The target is the plasmid replication, integration and excision activator from Actinomycetota.

Target sequence: MAIPRRIPIAFADAFPNGAYVLGVEQSNDFEKSRPGSPPVQERDRDSNLPMWVVRIMDADPTARTAELKVKIAAETAPVMPDPIPGTPFRPVELVDVLVIPWVDSNGSRPKQMFALRASGLRPAPPAAGRRNSGAAA

Starting nanobody sequence: EVQLQESGGGLVQAGGSLRLSCAASGRTFGVNADGWFRQAPGKEREFVAEIFRSSGTTYYADSVKGRFTISRDNAKNTVYLQMNSLKPEDTAVYYCAAAGLGRPFTYYWGQGTQVTVSS

Every structure and outcome here is a computed view of the interface, and none is measured.

The first mutant changes the binder's Phe52 to Leu in CDR2 (numbering is sequential along each chain). The starting design has no reliable pose, so the phenylalanine's partners are unknown. Predicted affinity increases greatly, and this mutant becomes the running best. Leu52 rests against target Leu22, Met57 and Phe89, a hydrophobic patch that probably accommodates leucine more readily than a rigid ring.

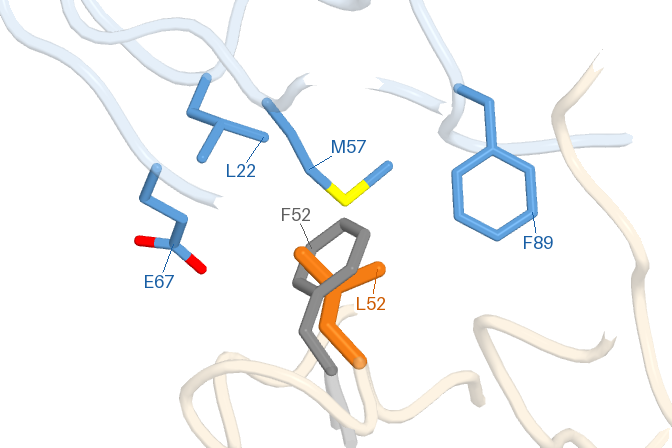
Phe52 to Leu beside target Leu22, Met57 and Phe89, with the old side chain gray, the new one orange and target residues blue. The close-ups each come from a single predicted structure, whose polar contacts are dashed; the text counts only contacts that most of the models share.

Pro104 to Glu replaces a CDR3 residue that grazes target Ala128. The mutant ranks lower and is set aside. Glu104 lies against target Gly129 without gaining a charged partner, and the loop may miss proline's stiffness.

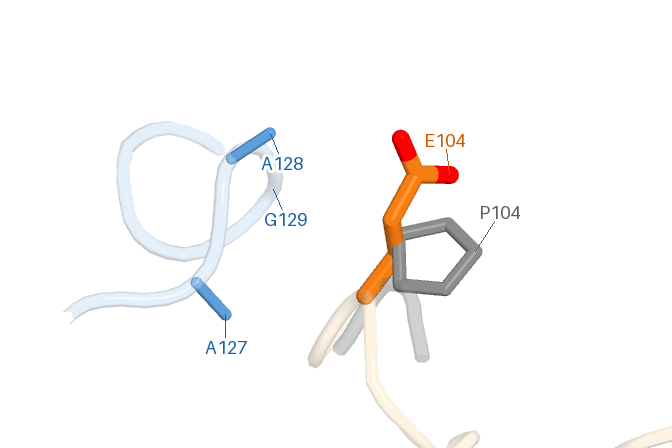
Pro104 to Glu near target Ala127, Ala128 and Gly129.

Ser55 to Thr, Tyr107 to Leu and Tyr108 to Phe come together. Ser55 hydrogen-bonds to target Glu67, Tyr107 contacts target Thr87, and Tyr108 brushes target Ser133. Computed binding goes down sharply. The new residues make faint contact at most. Although binder Ala99 reaches target Phe89, binder Ser54 also loses its bond to Glu67 and binder Phe105 leaves target Arg130. The loosening spans two loops and cannot be assigned to one replacement.

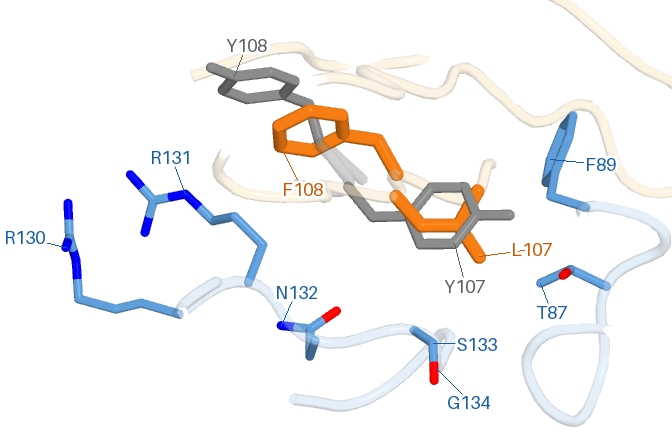
Tyr107 to Leu and Tyr108 to Phe near target Thr87 and Ser133.

Tyr108 to Leu alone alters the CDR3 residue that lightly meets target Ser133. This mutant is predicted to bind far more weakly and has no dependable pose. So slight a contact does not explain the loss, though the ring might support the loop's shape.

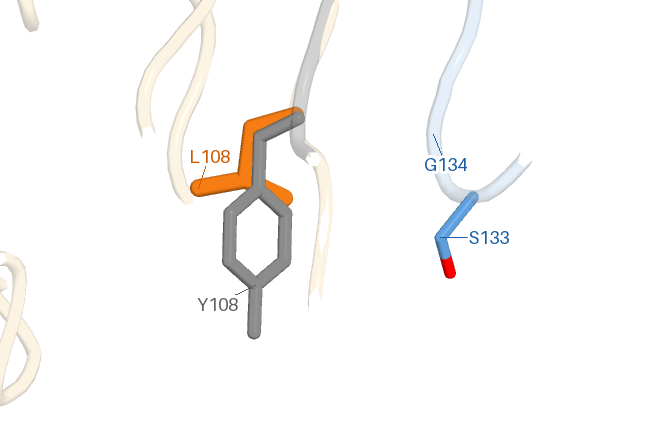
Tyr108 to Leu, overlaid on the earlier pose, near target Ser133 and Gly134.

Leu52 to Ile revisits the side chain lying on target Leu22, Met57 and Phe89. Predicted affinity decreases, so leucine stays. Ile52 keeps only Met57, and binder Phe105 loses target Arg130, while binder Trp109 gains a backbone hydrogen bond with target Gly134. With both isoleucine and phenylalanine trailing leucine, shape appears to matter beyond hydrophobicity.

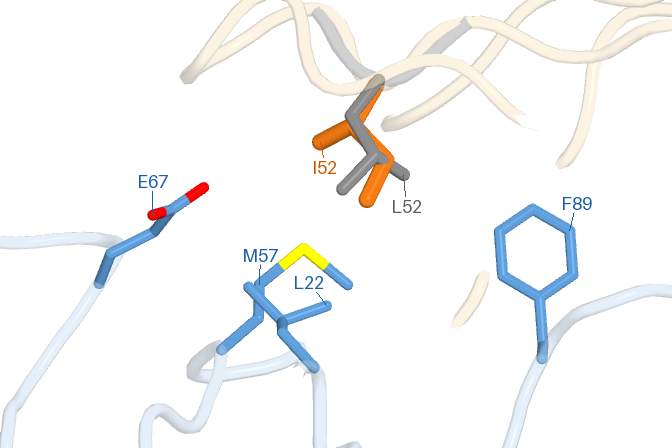
Leu52 to Ile beside target Leu22, Met57 and Phe89.

Val31 to Ala in CDR1 is paired with Glu50 to Asp in CDR2. Val31 skims target Pro61, and Glu50 rests on target Pro88 and Phe89. The pair ranks far lower, with no reliable placement. Aspartate keeps the charge but may be too short to cover those rings, although its effect is not isolated.

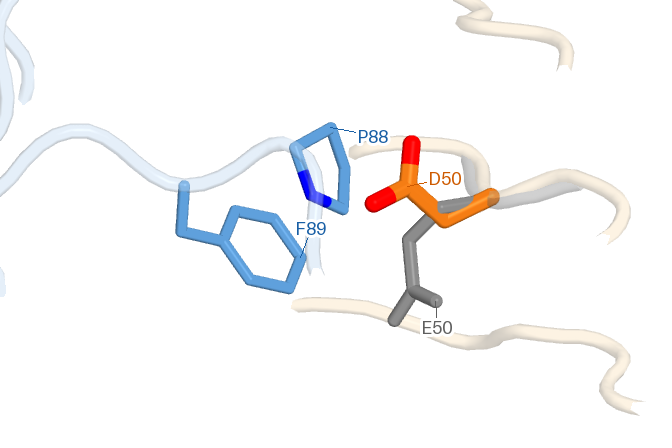
Glu50 to Asp, overlaid on the earlier pose, beside target Pro88 and Phe89.

Phe29 to Ser and Thr106 to Ile alter a CDR1 residue with no consistent partner and a CDR3 residue that grazes target Arg130. Computed binding goes up, and both replacements enter the running best. Ser29 just reaches target Pro61, Ile106 has no lasting contact, and binder Arg103 gains a hydrogen bond to the backbone of target Pro16. The benefit may be indirect, through loop positioning.

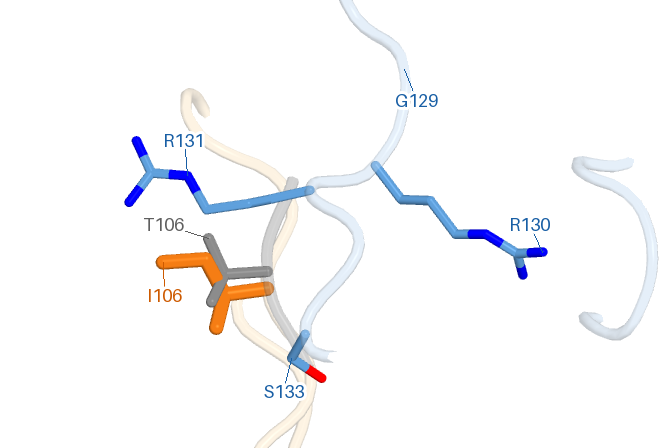
Thr106 to Ile near target Gly129, Arg130 and Arg131.

The next mutant combines Leu101 to Tyr, Phe105 to Arg and Ile106 to Gln in CDR3. Leu101 contacts target Tyr20, Met57 and Phe89, and its backbone hydrogen-bonds to Tyr20. Phe105 lies on target Ile84 and Phe89, while Ile106 has no regular partner. Predicted affinity decreases steeply, and no clear pose emerges. Adding bulk and charge at two hydrophobic contacts is a plausible cause.

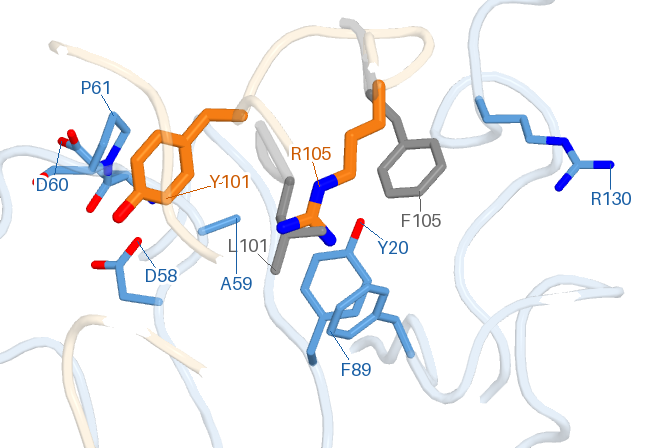
Phe105 to Arg and Leu101 to Tyr, overlaid on the earlier pose, near target Tyr20, Phe89 and Arg130.

Leu101 to Arg singles out the residue seated on target Tyr20, Met57 and Phe89. The mutant is predicted to bind much worse and cannot be placed with confidence. A long, charged side chain probably suits this largely nonpolar surface poorly.

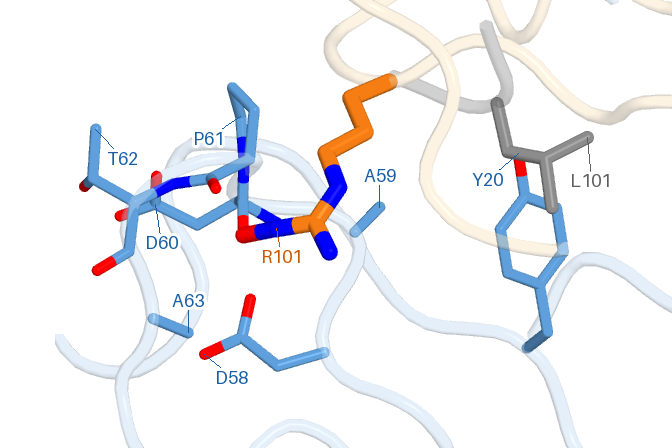
Leu101 to Arg near target Tyr20, Asp58 and Ala59.

Gly102 to Tyr, Arg103 to Asn and Tyr107 to Phe follow. Gly102 brushes target Asn17 and Ala59, Arg103 bonds to the backbone of target Pro16 and leans on Asn17, and Tyr107 meets target Thr87. Computed binding goes far down, leaving the pose uncertain. A ring in place of glycine could crowd the loop, but any of the three may contribute.

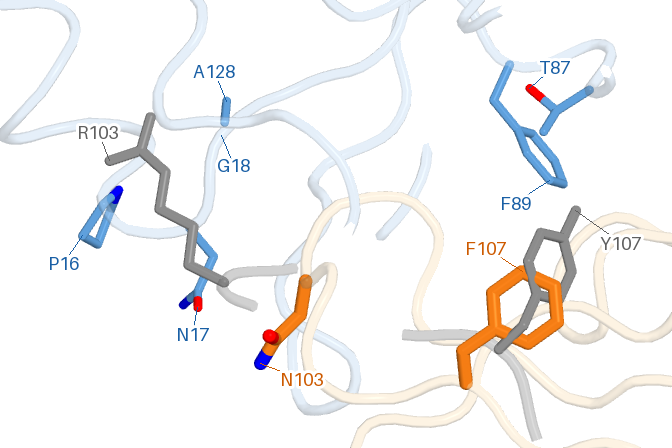
Arg103 to Asn and Tyr107 to Phe, overlaid on the earlier pose, near target Pro16, Asn17 and Thr87.

Asn32 to His, Glu50 to Val and Leu101 to Ile span all three CDRs. Asn32 hydrogen-bonds to the backbone of target Ala59 and touches target Pro61, while Glu50 and Leu101 both contact target Phe89 and its neighbors. The mutant ranks much lower and lacks a trustworthy pose. Disturbing a polar anchor and two packing contacts at once may be responsible.

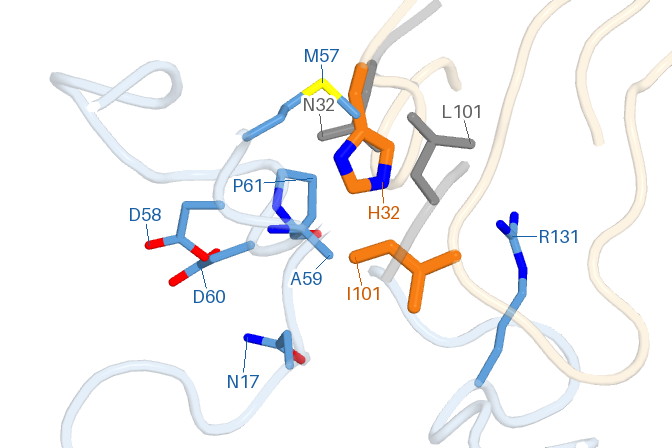
Asn32 to His and Leu101 to Ile near target Met57, Ala59 and Pro61.

Ser54 to Arg, Ser55 to Val and Phe105 to Pro replace two serines hydrogen-bonded to target Glu67 and the ring on target Ile84 and Phe89. A large decrease in predicted affinity follows, with no settled pose. The three effects cannot be separated here, though proline both removes an aromatic contact and constrains the CDR3 backbone.

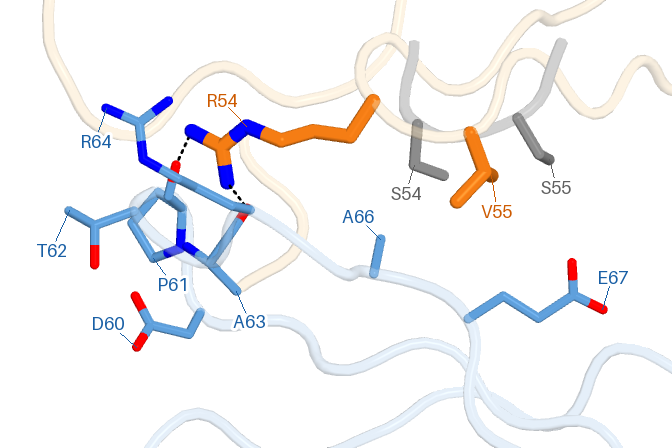
Ser54 to Arg and Ser55 to Val near target Pro61, Ala66 and Glu67.

Leu101 to Thr and Pro104 to Ile change the leucine on target Tyr20, Met57 and Phe89 and a proline that now lies against target Arg131. Computed binding goes down markedly, and the binder's position is unresolved. The smaller, polar threonine may cover the patch poorly, and the loop may also slacken without proline.

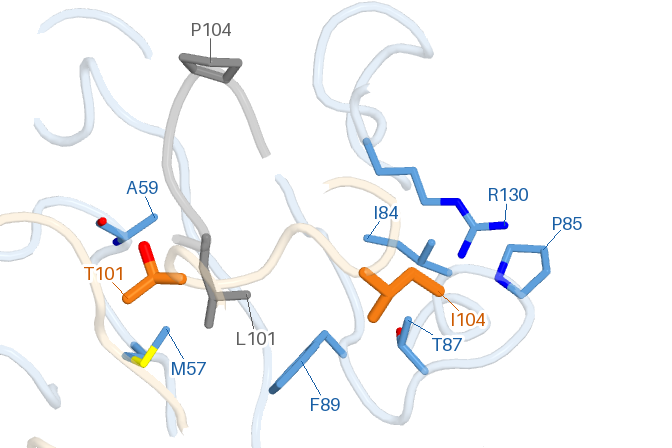
Leu101 to Thr and Pro104 to Ile, overlaid on the earlier pose, near target Met57, Phe89 and Arg130.

Ser54 to Asp and Ser55 to Gly exchange the two CDR2 hydrogen-bond partners of target Glu67. This mutant is predicted to bind more weakly. Asp54 touches target Ala66 but sits close to Glu67, where like charges probably repel. Gly55 makes no stable contact, and binder Arg103 loses its bond to target Pro16.

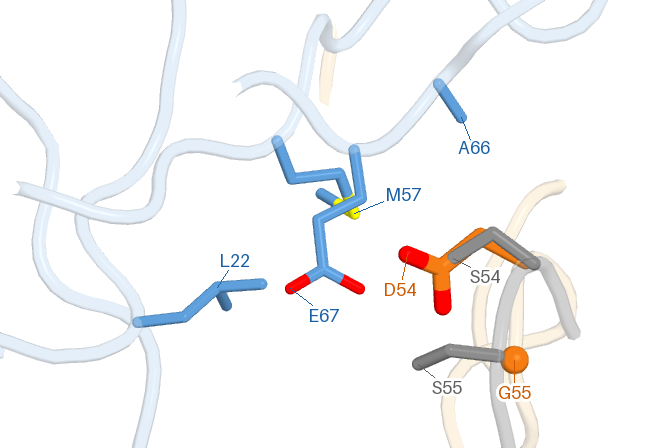
Ser54 to Asp and Ser55 to Gly near target Ala66 and Glu67.

Gly30 to Ile accompanies Ser54 to Arg and Ser55 to Val. Gly30, in CDR1, skims target Pro61, and both serines bond to target Glu67. The mutant is predicted to bind more tightly, and all three replacements join the running best. Arg54 hydrogen-bonds to the backbone of target Pro61, Ala63 and Arg64 and leans on target Ala66. Val55 settles against target Met57, Ala66 and Glu67, whereas Ile30 still only grazes Pro61. Binder Tyr59 gains target Phe89, and binder Leu52 lets go of target Leu22. The new CDR2 contacts probably outweigh the lost serine bonds, although Ile30 may contribute. The same pair ranks far lower alongside Pro105, which points to the proline as the likely liability there.

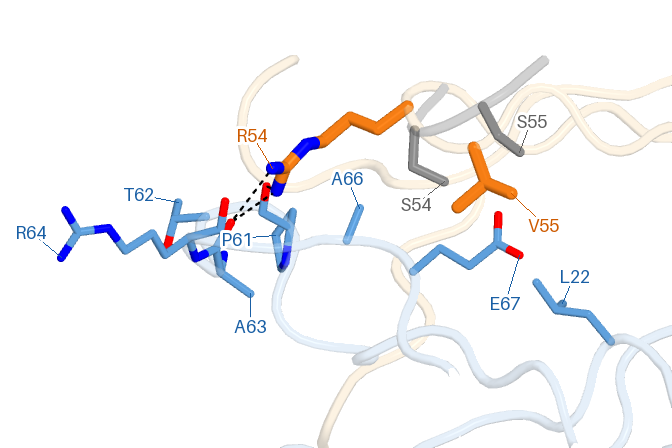
Ser54 to Arg and Ser55 to Val beside target Pro61, Ala63, Arg64, Ala66 and Glu67.

Gly100 to Arg and Phe105 to Pro alter a CDR3 glycine without a regular partner and the ring now resting on target Ile84, Phe89 and Arg130. Predicted affinity decreases. Arg100 finds no lasting contact, and Pro105 keeps only Ile84. The backbone bond to target Tyr20 passes from binder Leu101 to Gly102, and binder Arg103 trades target Asn17 for a salt bridge with target Glu93. The loop appears to shift, and the new ion pair seemingly fails to make up for the lost packing.

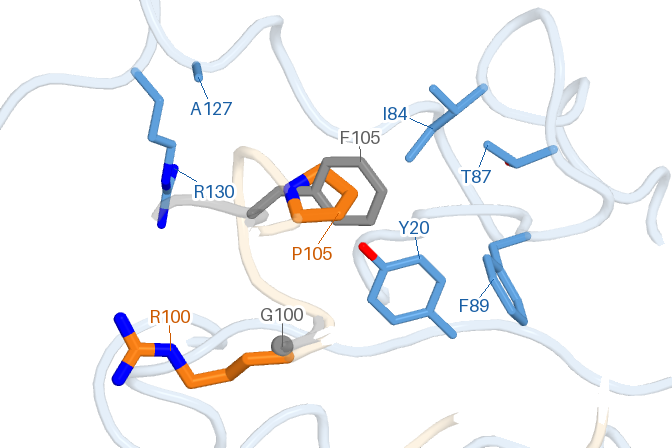
Phe105 to Pro and Gly100 to Arg near target Tyr20, Ile84, Phe89 and Arg130.

Arg103 to Tyr replaces the CDR3 side chain leaning on target Asn17. Computed binding is essentially unchanged, and the running best keeps arginine. Tyr103 spreads over target Pro16, Asn17, Gly18 and Arg130, yet the broader contact brings no clear gain. This site seems to accept either large side chain.

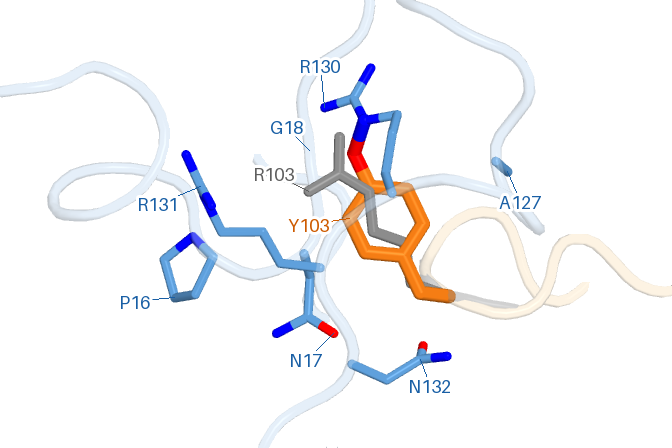
Arg103 to Tyr beside target Pro16, Asn17, Gly18 and Arg130.

The best design overall carries Phe29 to Ser, Gly30 to Ile, Phe52 to Leu, Ser54 to Arg, Ser55 to Val and Thr106 to Ile. It ranks far higher than the starting nanobody, and its interface is predicted with confidence.

Final nanobody sequence: EVQLQESGGGLVQAGGSLRLSCAASGRTSIVNADGWFRQAPGKEREFVAEILRRVGTTYYADSVKGRFTISRDNAKNTVYLQMNSLKPEDTAVYYCAAAGLGRPFIYYWGQGTQVTVSS

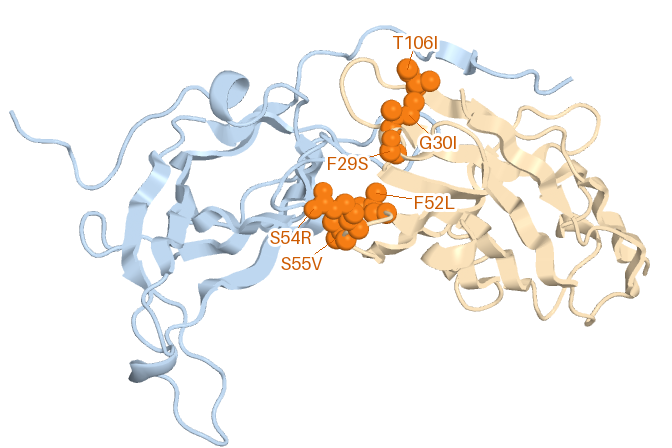
The whole final complex, with the target pale blue, the binder pale orange and side chains that differ from the start as orange spheres.

The predictions favor a binder that covers the hydrophobic surface around target Met57 and Phe89 with well-fitted nonpolar side chains: leucine at binder positions 52 and 101 and, on less direct evidence, phenylalanine at 105. Binder Glu50 and Tyr59 extend that cover to target Pro88. Along the target loop from Ala59 to Ala66, they favor side chains that donate hydrogen bonds to backbone, as binder Asn32 and Arg54 do, with a compact valine at 55. Binder Tyr107, Tyr108 and Trp109 meet the target around Asn132 and Ser133, and tyrosine at 108 is strongly preferred over leucine despite its modest contact. Position 103 accepts arginine or tyrosine. The predictions disfavor phenylalanine or isoleucine at 52, arginine at 101 and glutamate at 104. Combined replacements also argue, less firmly, against an acid at 54 beside target Glu67, a shorter side chain at 50 and loss of the aromatic ring at 105.